# A minibinder for the beta sliding clamp

The target is the beta sliding clamp from Hyphomicrobiales.

Target sequence: MRVTLERSALVKGLTHVHRVVERRNTIPILSNVLLKADNGALQLRATDLDLEVTESVPAEVAQPGATTVPAHTLYDIVRKLPEGAQVSLSSGSDGTSVELEAGRARFTLQALPESDFPDMTAGDMGNSFVLGAGAFKQLIEKTQFAISTEETRYYLNGIFLHCTDGGHGASVLRAVATDGHRLARVDIAAPDGAEGMPGVIVPRKAVSEIERLIEDADAPLTVELSDSKIRFTIGAVVLTSKLIDGTFPDYSRVIPTGNDKVMQVDTRSFERAVDLVSTVSSDRGRAVKLSIGDGRVVLTVNNPDSGTATEEIAAGYEGEPIDIGFNARYLLDIAGQLESQDARFELSDPGSPTLVRDGDDASALYVLMPMRV

Starting binder: MDDDDDDEIWLVEFLLKKARKFLSDDEAEEFIIFFFEFNEDEDYEDLYEEFPFNFIDFLLDFFFERR

Every structure and outcome here is computed, and none is measured.

## Binder helices 1 and 2

The first variant, Glu27Asp, shortens an acidic side chain in helix 2. The starting design has no reliable placement on the clamp, so Glu27 has no assignable contacts. Predicted association is disfavored relative to the start, which remains the working design. The variant is just as uncertainly placed, leaving the decline unexplained.

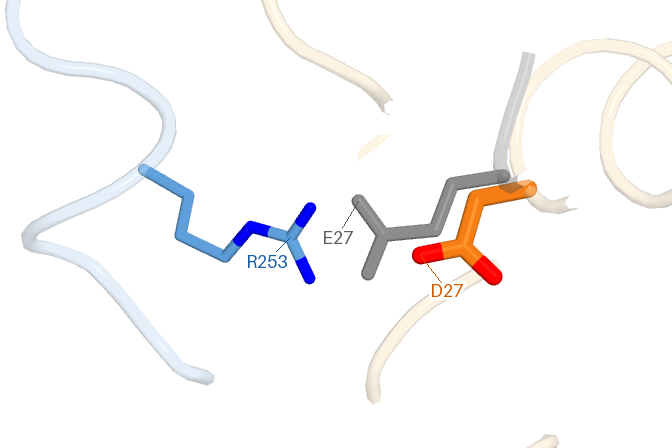
Glu27Asp near target Arg253, with the old side chain gray, the new one orange and target residues blue. In every panel, a dashed line is a polar contact in that particular model; the description keeps to bonds found in a majority of the models.

Lys21Gln removes a positive charge from helix 1, again with no known contacts. In silico, affinity is on par with the working design, and Lys21 stays. With neither binder convincingly docked, this says little about the position.

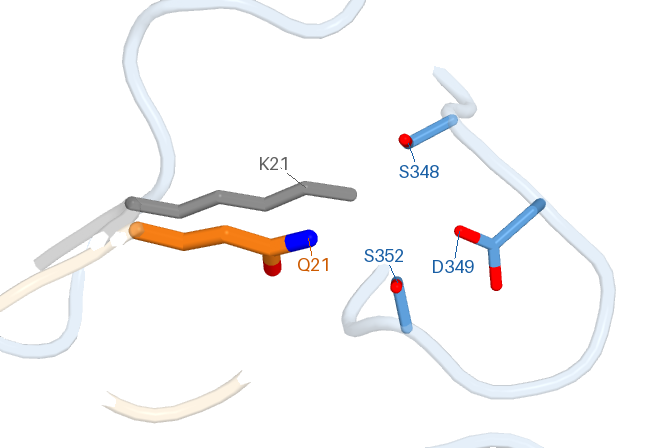
Lys21Gln near target Ser348, Asp349 and Ser352.

## Helix 4 and the clamp around Gly180 and Val254

Asp57Ser replaces a helix 4 carboxylate that likewise has no defined partner. The target is predicted to be bound far better, and this becomes the working design. A credible complex now appears: Ser57 hydrogen-bonds to the clamp's Arg153 and lies against its Gly180, with a main-chain hydrogen bond to that glycine. Aspartate might seem the natural partner for arginine, but such a close approach probably favors a small, neutral side chain that is cheaper to strip of water.

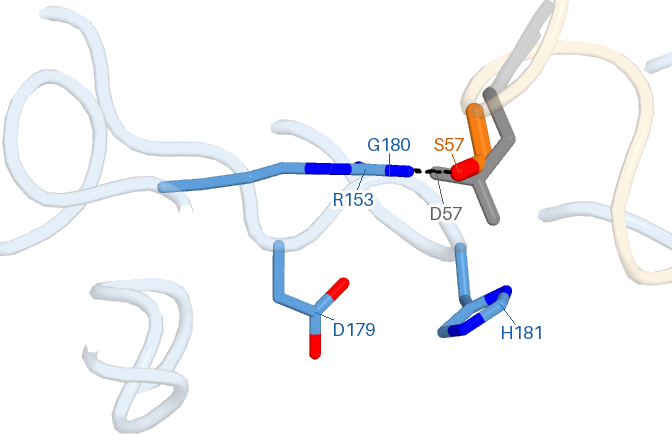
Asp57Ser with target Arg153, Gly180 and His181.

Phe22Arg changes a helix 1 ring that rests on target Val254, Pro256 and Pro353. The predicted outcome is a large loss of affinity, so Phe22 stays. The variant has no dependable docking position, presumably because a charged group makes a poor cover for this nonpolar patch.

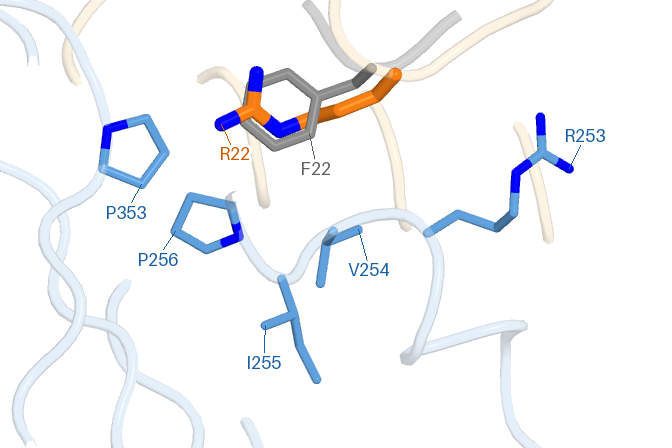
Phe22Arg with target Val254, Pro256 and Pro353.

Asn54Met/Leu60Phe alters helix 4 twice. Asn54 only grazes target His181, while Leu60 sits against target Pro249 and Val254. The modelled consequence for complex formation is a large loss, and the pair is dropped. The binder's placement becomes uncertain. A ring may be too bulky for the leucine's site, though neither substitution is tested alone.

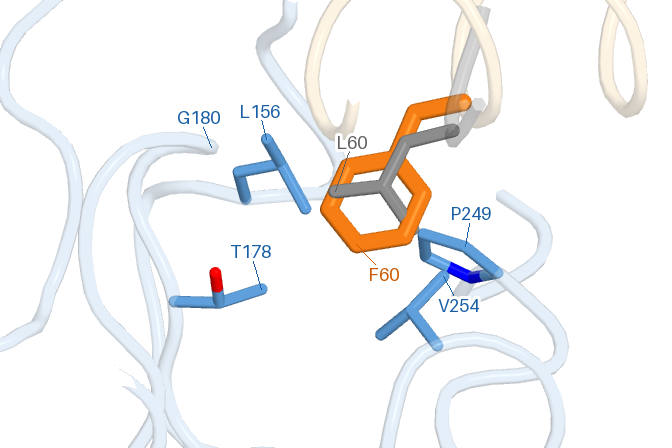
Leu60Phe with target Thr178, Pro249 and Val254.

In Phe63Leu/Arg67Pro, the old residues lean on the clamp's Arg253 and Thr247, respectively. Versus the working design, this variant is predicted to be a much weaker binder and is set aside. Again no convincing complex forms. Leucine offers less surface than phenylalanine, and proline constrains the backbone just beyond helix 4; either could be responsible.

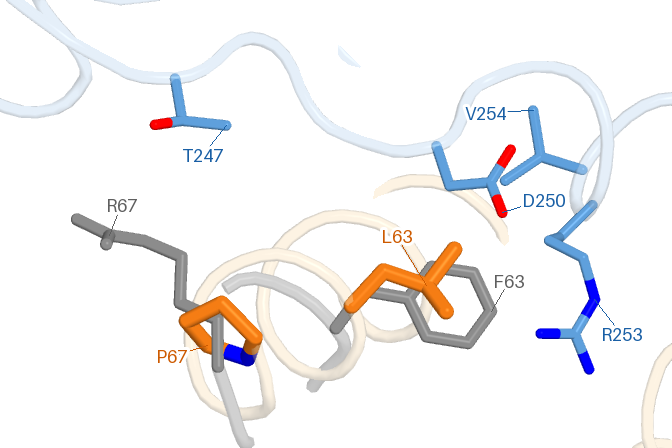
Phe63Leu/Arg67Pro with target Thr247, Asp250 and Arg253.

Ile56Met changes a helix 4 residue nestled among target Gly180, Val254, Val367 and Met369. Predicted association is favored over the working design, and Met56 is carried forward. It gives up Val367 but keeps the others and reaches the clamp's His181, Arg182 and Leu183. The longer, unbranched chain probably follows the pocket better. Nearby, the backbone of binder Phe51 gains a hydrogen bond to target Arg372, while binder Pro52 loses contact with that arginine.

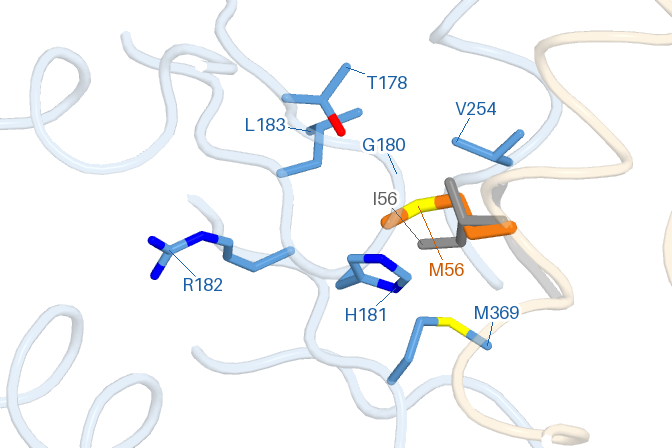
Ile56Met with target Gly180, His181, Arg182, Leu183, Val254 and Met369.

## The binder's loops and the ends of helix 4

Arg67Gln changes the binder's C-terminal residue, which lies against target Thr247. In silico, affinity improves, and Gln67 joins the working design. It hydrogen-bonds to the backbone of target Phe248 and Asp250 and touches Pro249. An amide can both donate and accept hydrogen bonds, which likely suits this exposed main chain.

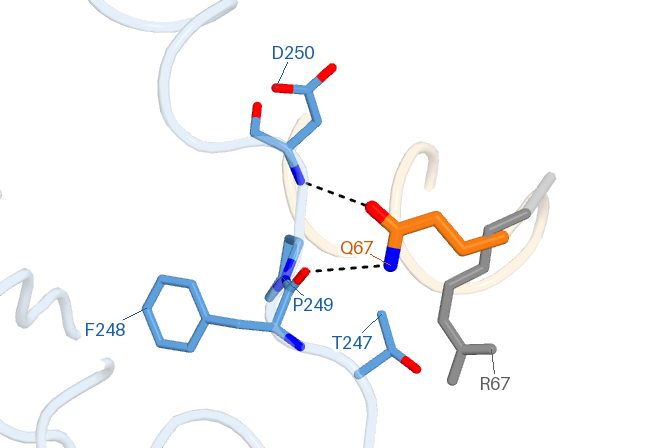
Arg67Gln with target Thr247, Phe248, Pro249 and Asp250.

Leu23Met sits in the loop after helix 1, where leucine just brushes target Arg253. The target is expected to be bound about as well as before, and Leu23 stays. Methionine makes the same glancing contact, suggesting a peripheral position. Elsewhere, small contact gains accompany the loss of binder Asp61's hydrogen bond to target Tyr155.

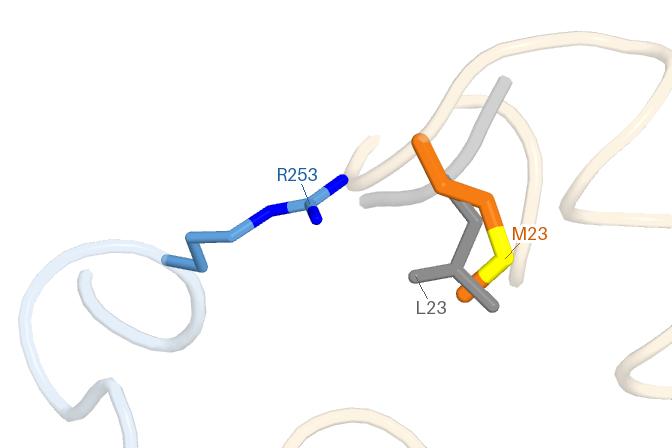
Leu23Met beside target Arg253.

Asn54Tyr returns to the helix 4 residue at the edge of target His181. The prediction is essentially no change in affinity, so Asn54 is retained. Tyrosine does settle against the histidine, apparently to little benefit. This tolerance for bulk points toward Leu60Phe as the trouble in the earlier pair, without proving it.

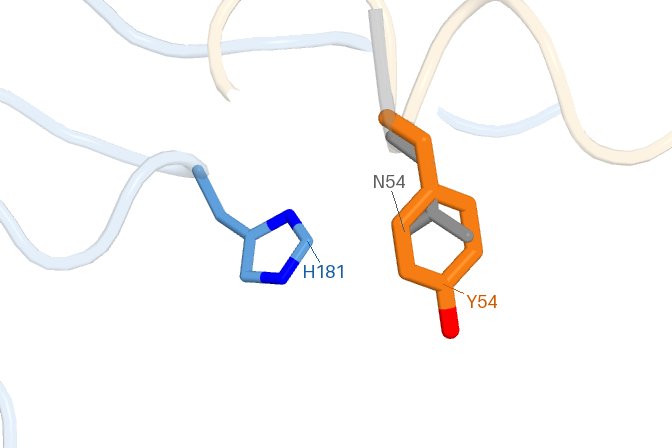
Asn54Tyr beside target His181.

Phe51Leu falls in the loop before helix 4, where the phenylalanine's backbone hydrogen-bonds to target Arg372. The computed effect on complex formation is a loss, and Phe51 stays. Leu51 makes no persistent target contact, and binder Tyr48 also lets go of Arg372, although binder Glu49 and Phe53 pick it up. Since the lost bond at 51 comes from the main chain, the ring probably acts indirectly by shaping the loop.

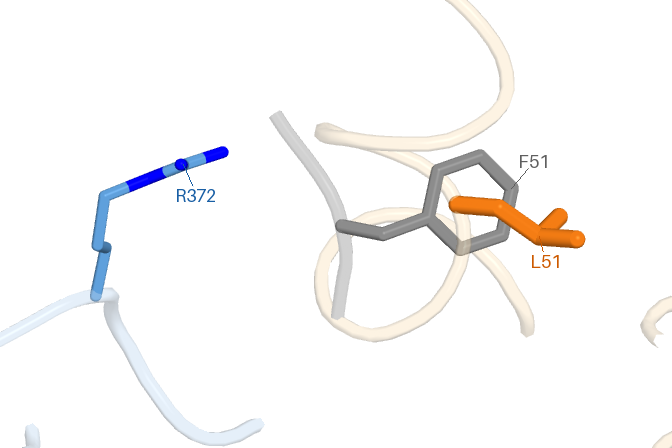
Phe51Leu near target Arg372.

Gln67Val replaces the amide that bonds to the backbone of target Phe248 and Asp250. Versus the working design, the variant is predicted to be the weaker binder, so Gln67 remains. Valine only rests on target Thr247, as arginine did. That both fare worse than glutamine suggests the backbone hydrogen bonds are what matter here.

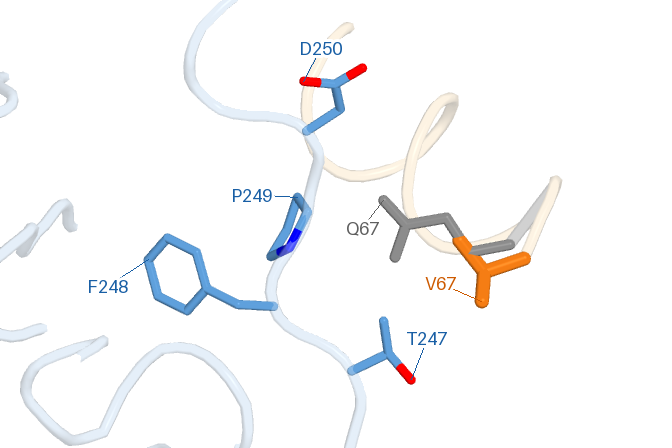
Gln67Val with target Thr247, Phe248, Pro249 and Asp250.

Asp61Ser/Phe64Tyr changes successive turns of helix 4. Asp61 forms a salt bridge with target Arg153 and a hydrogen bond to target Tyr155, against which Phe64 also lies. Predicted association is favored, and both substitutions enter the working design. Ser61 hydrogen-bonds to Arg153, while Tyr64 keeps the Tyr155 contact, reaches target Thr247 and hydrogen-bonds to target Tyr154. Binder Ser57 adds a backbone hydrogen bond to Arg153, and binder Lys18 loses its salt bridge to target Asp349. The new hydrogen bonds and packing may outweigh the lost ion pairs, but the credit cannot be divided between the substitutions.

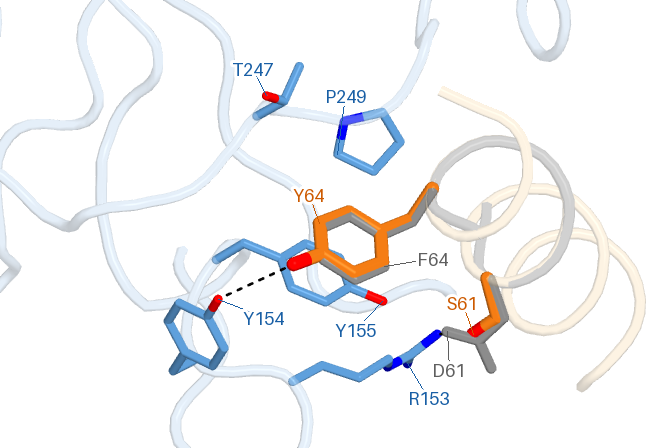
Asp61Ser/Phe64Tyr with target Arg153, Tyr154, Tyr155 and Thr247.

## Binder helices 1 and 3

Leu11Phe/Tyr48Asp pairs a helix 1 residue that has no lasting target contact with a helix 3 residue that lies against target Arg372 and makes a backbone hydrogen bond to it. In silico, affinity declines sharply, and the pair is discarded. Neither new residue holds the target, despite aspartate's complementary charge. Binder Phe51 also loses Arg372, and binder Phe53 loses target His181. Removing the tyrosine plausibly loosens this stretch, though Phe11 could also disturb the fold.

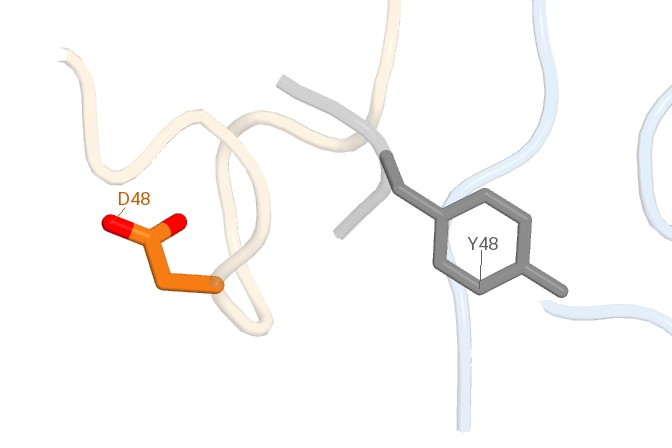
Tyr48Asp, with the old binder laid onto the new pose and no target residue close enough to draw.

Ala19Phe enlarges a helix 1 residue that makes no sustained contact with the clamp. The target is predicted to be bound far worse, so Ala19 stays. Phe19 does not engage the target either, but the surrounding contacts shift: binder Lys21, Phe22 and Tyr48 lose interactions with target Asp349, Pro353 and Arg372, respectively, while binder Lys18 takes up Asp349. The ring may crowd the binder's own helices.

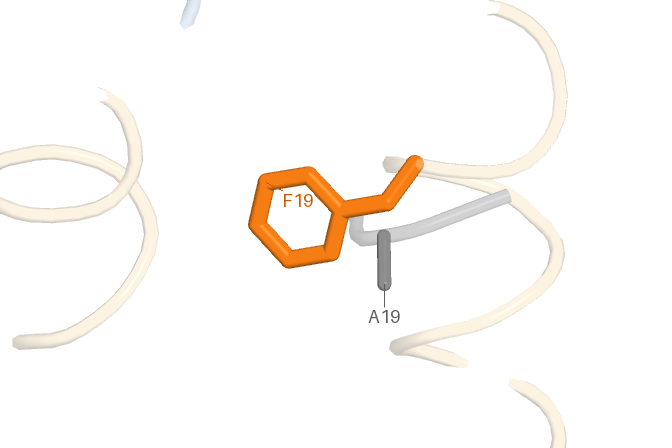
Ala19Phe, with no target residue close enough to draw.

## What the clamp wants

The best design overall carries Ile56Met/Asp57Ser/Asp61Ser/Phe64Tyr/Arg67Gln. It has a confidently modelled interface and is predicted to bind far better than the start.

Final binder: MDDDDDDEIWLVEFLLKKARKFLSDDEAEEFIIFFFEFNEDEDYEDLYEEFPFNFMSFLLSFFYERQ

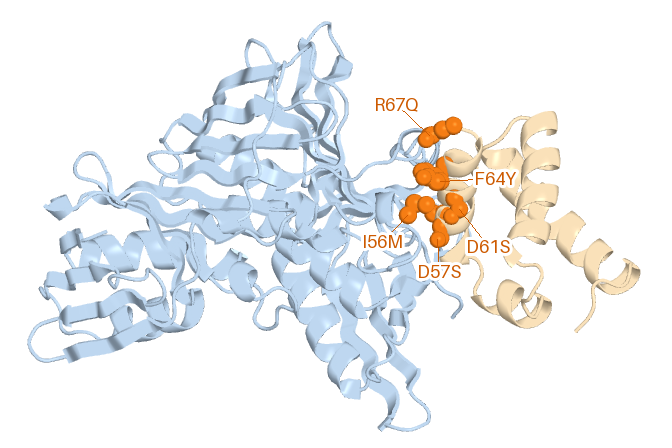
The final complex, with the target pale blue, the binder pale orange and side chains that differ from the start as orange spheres.

The predictions favor an interface carried mainly by helix 4. Binder position 56 prefers flexible methionine to isoleucine in the pocket lined by target Gly180, Val254 and Met369. Binder Leu59, Leu60, Phe63 and the Phe53 ring extend the nonpolar contact, and Phe22 covers target Pro353 from helix 1.

Around that core, the models favor neutral polar groups: a small serine at binder position 57 against target Gly180, glutamine at 67 for the backbone near target Phe248, and, as a pair, Ser61 and Tyr64 facing target Arg153 to Tyr155. Binder Tyr48 and Phe51 appear to present backbone to target Arg372 and are best kept aromatic. At the rim, binder Lys21 and Glu27 form salt bridges with target Asp349 and Arg253, while positions 23 and 54 tolerate the single changes tried.

The predictions argue against arginine at binder position 22, aspartate at 57, valine at 67 and a bulky ring at 19. Less certainly, they also discourage enlarging Leu60 or shrinking Phe63.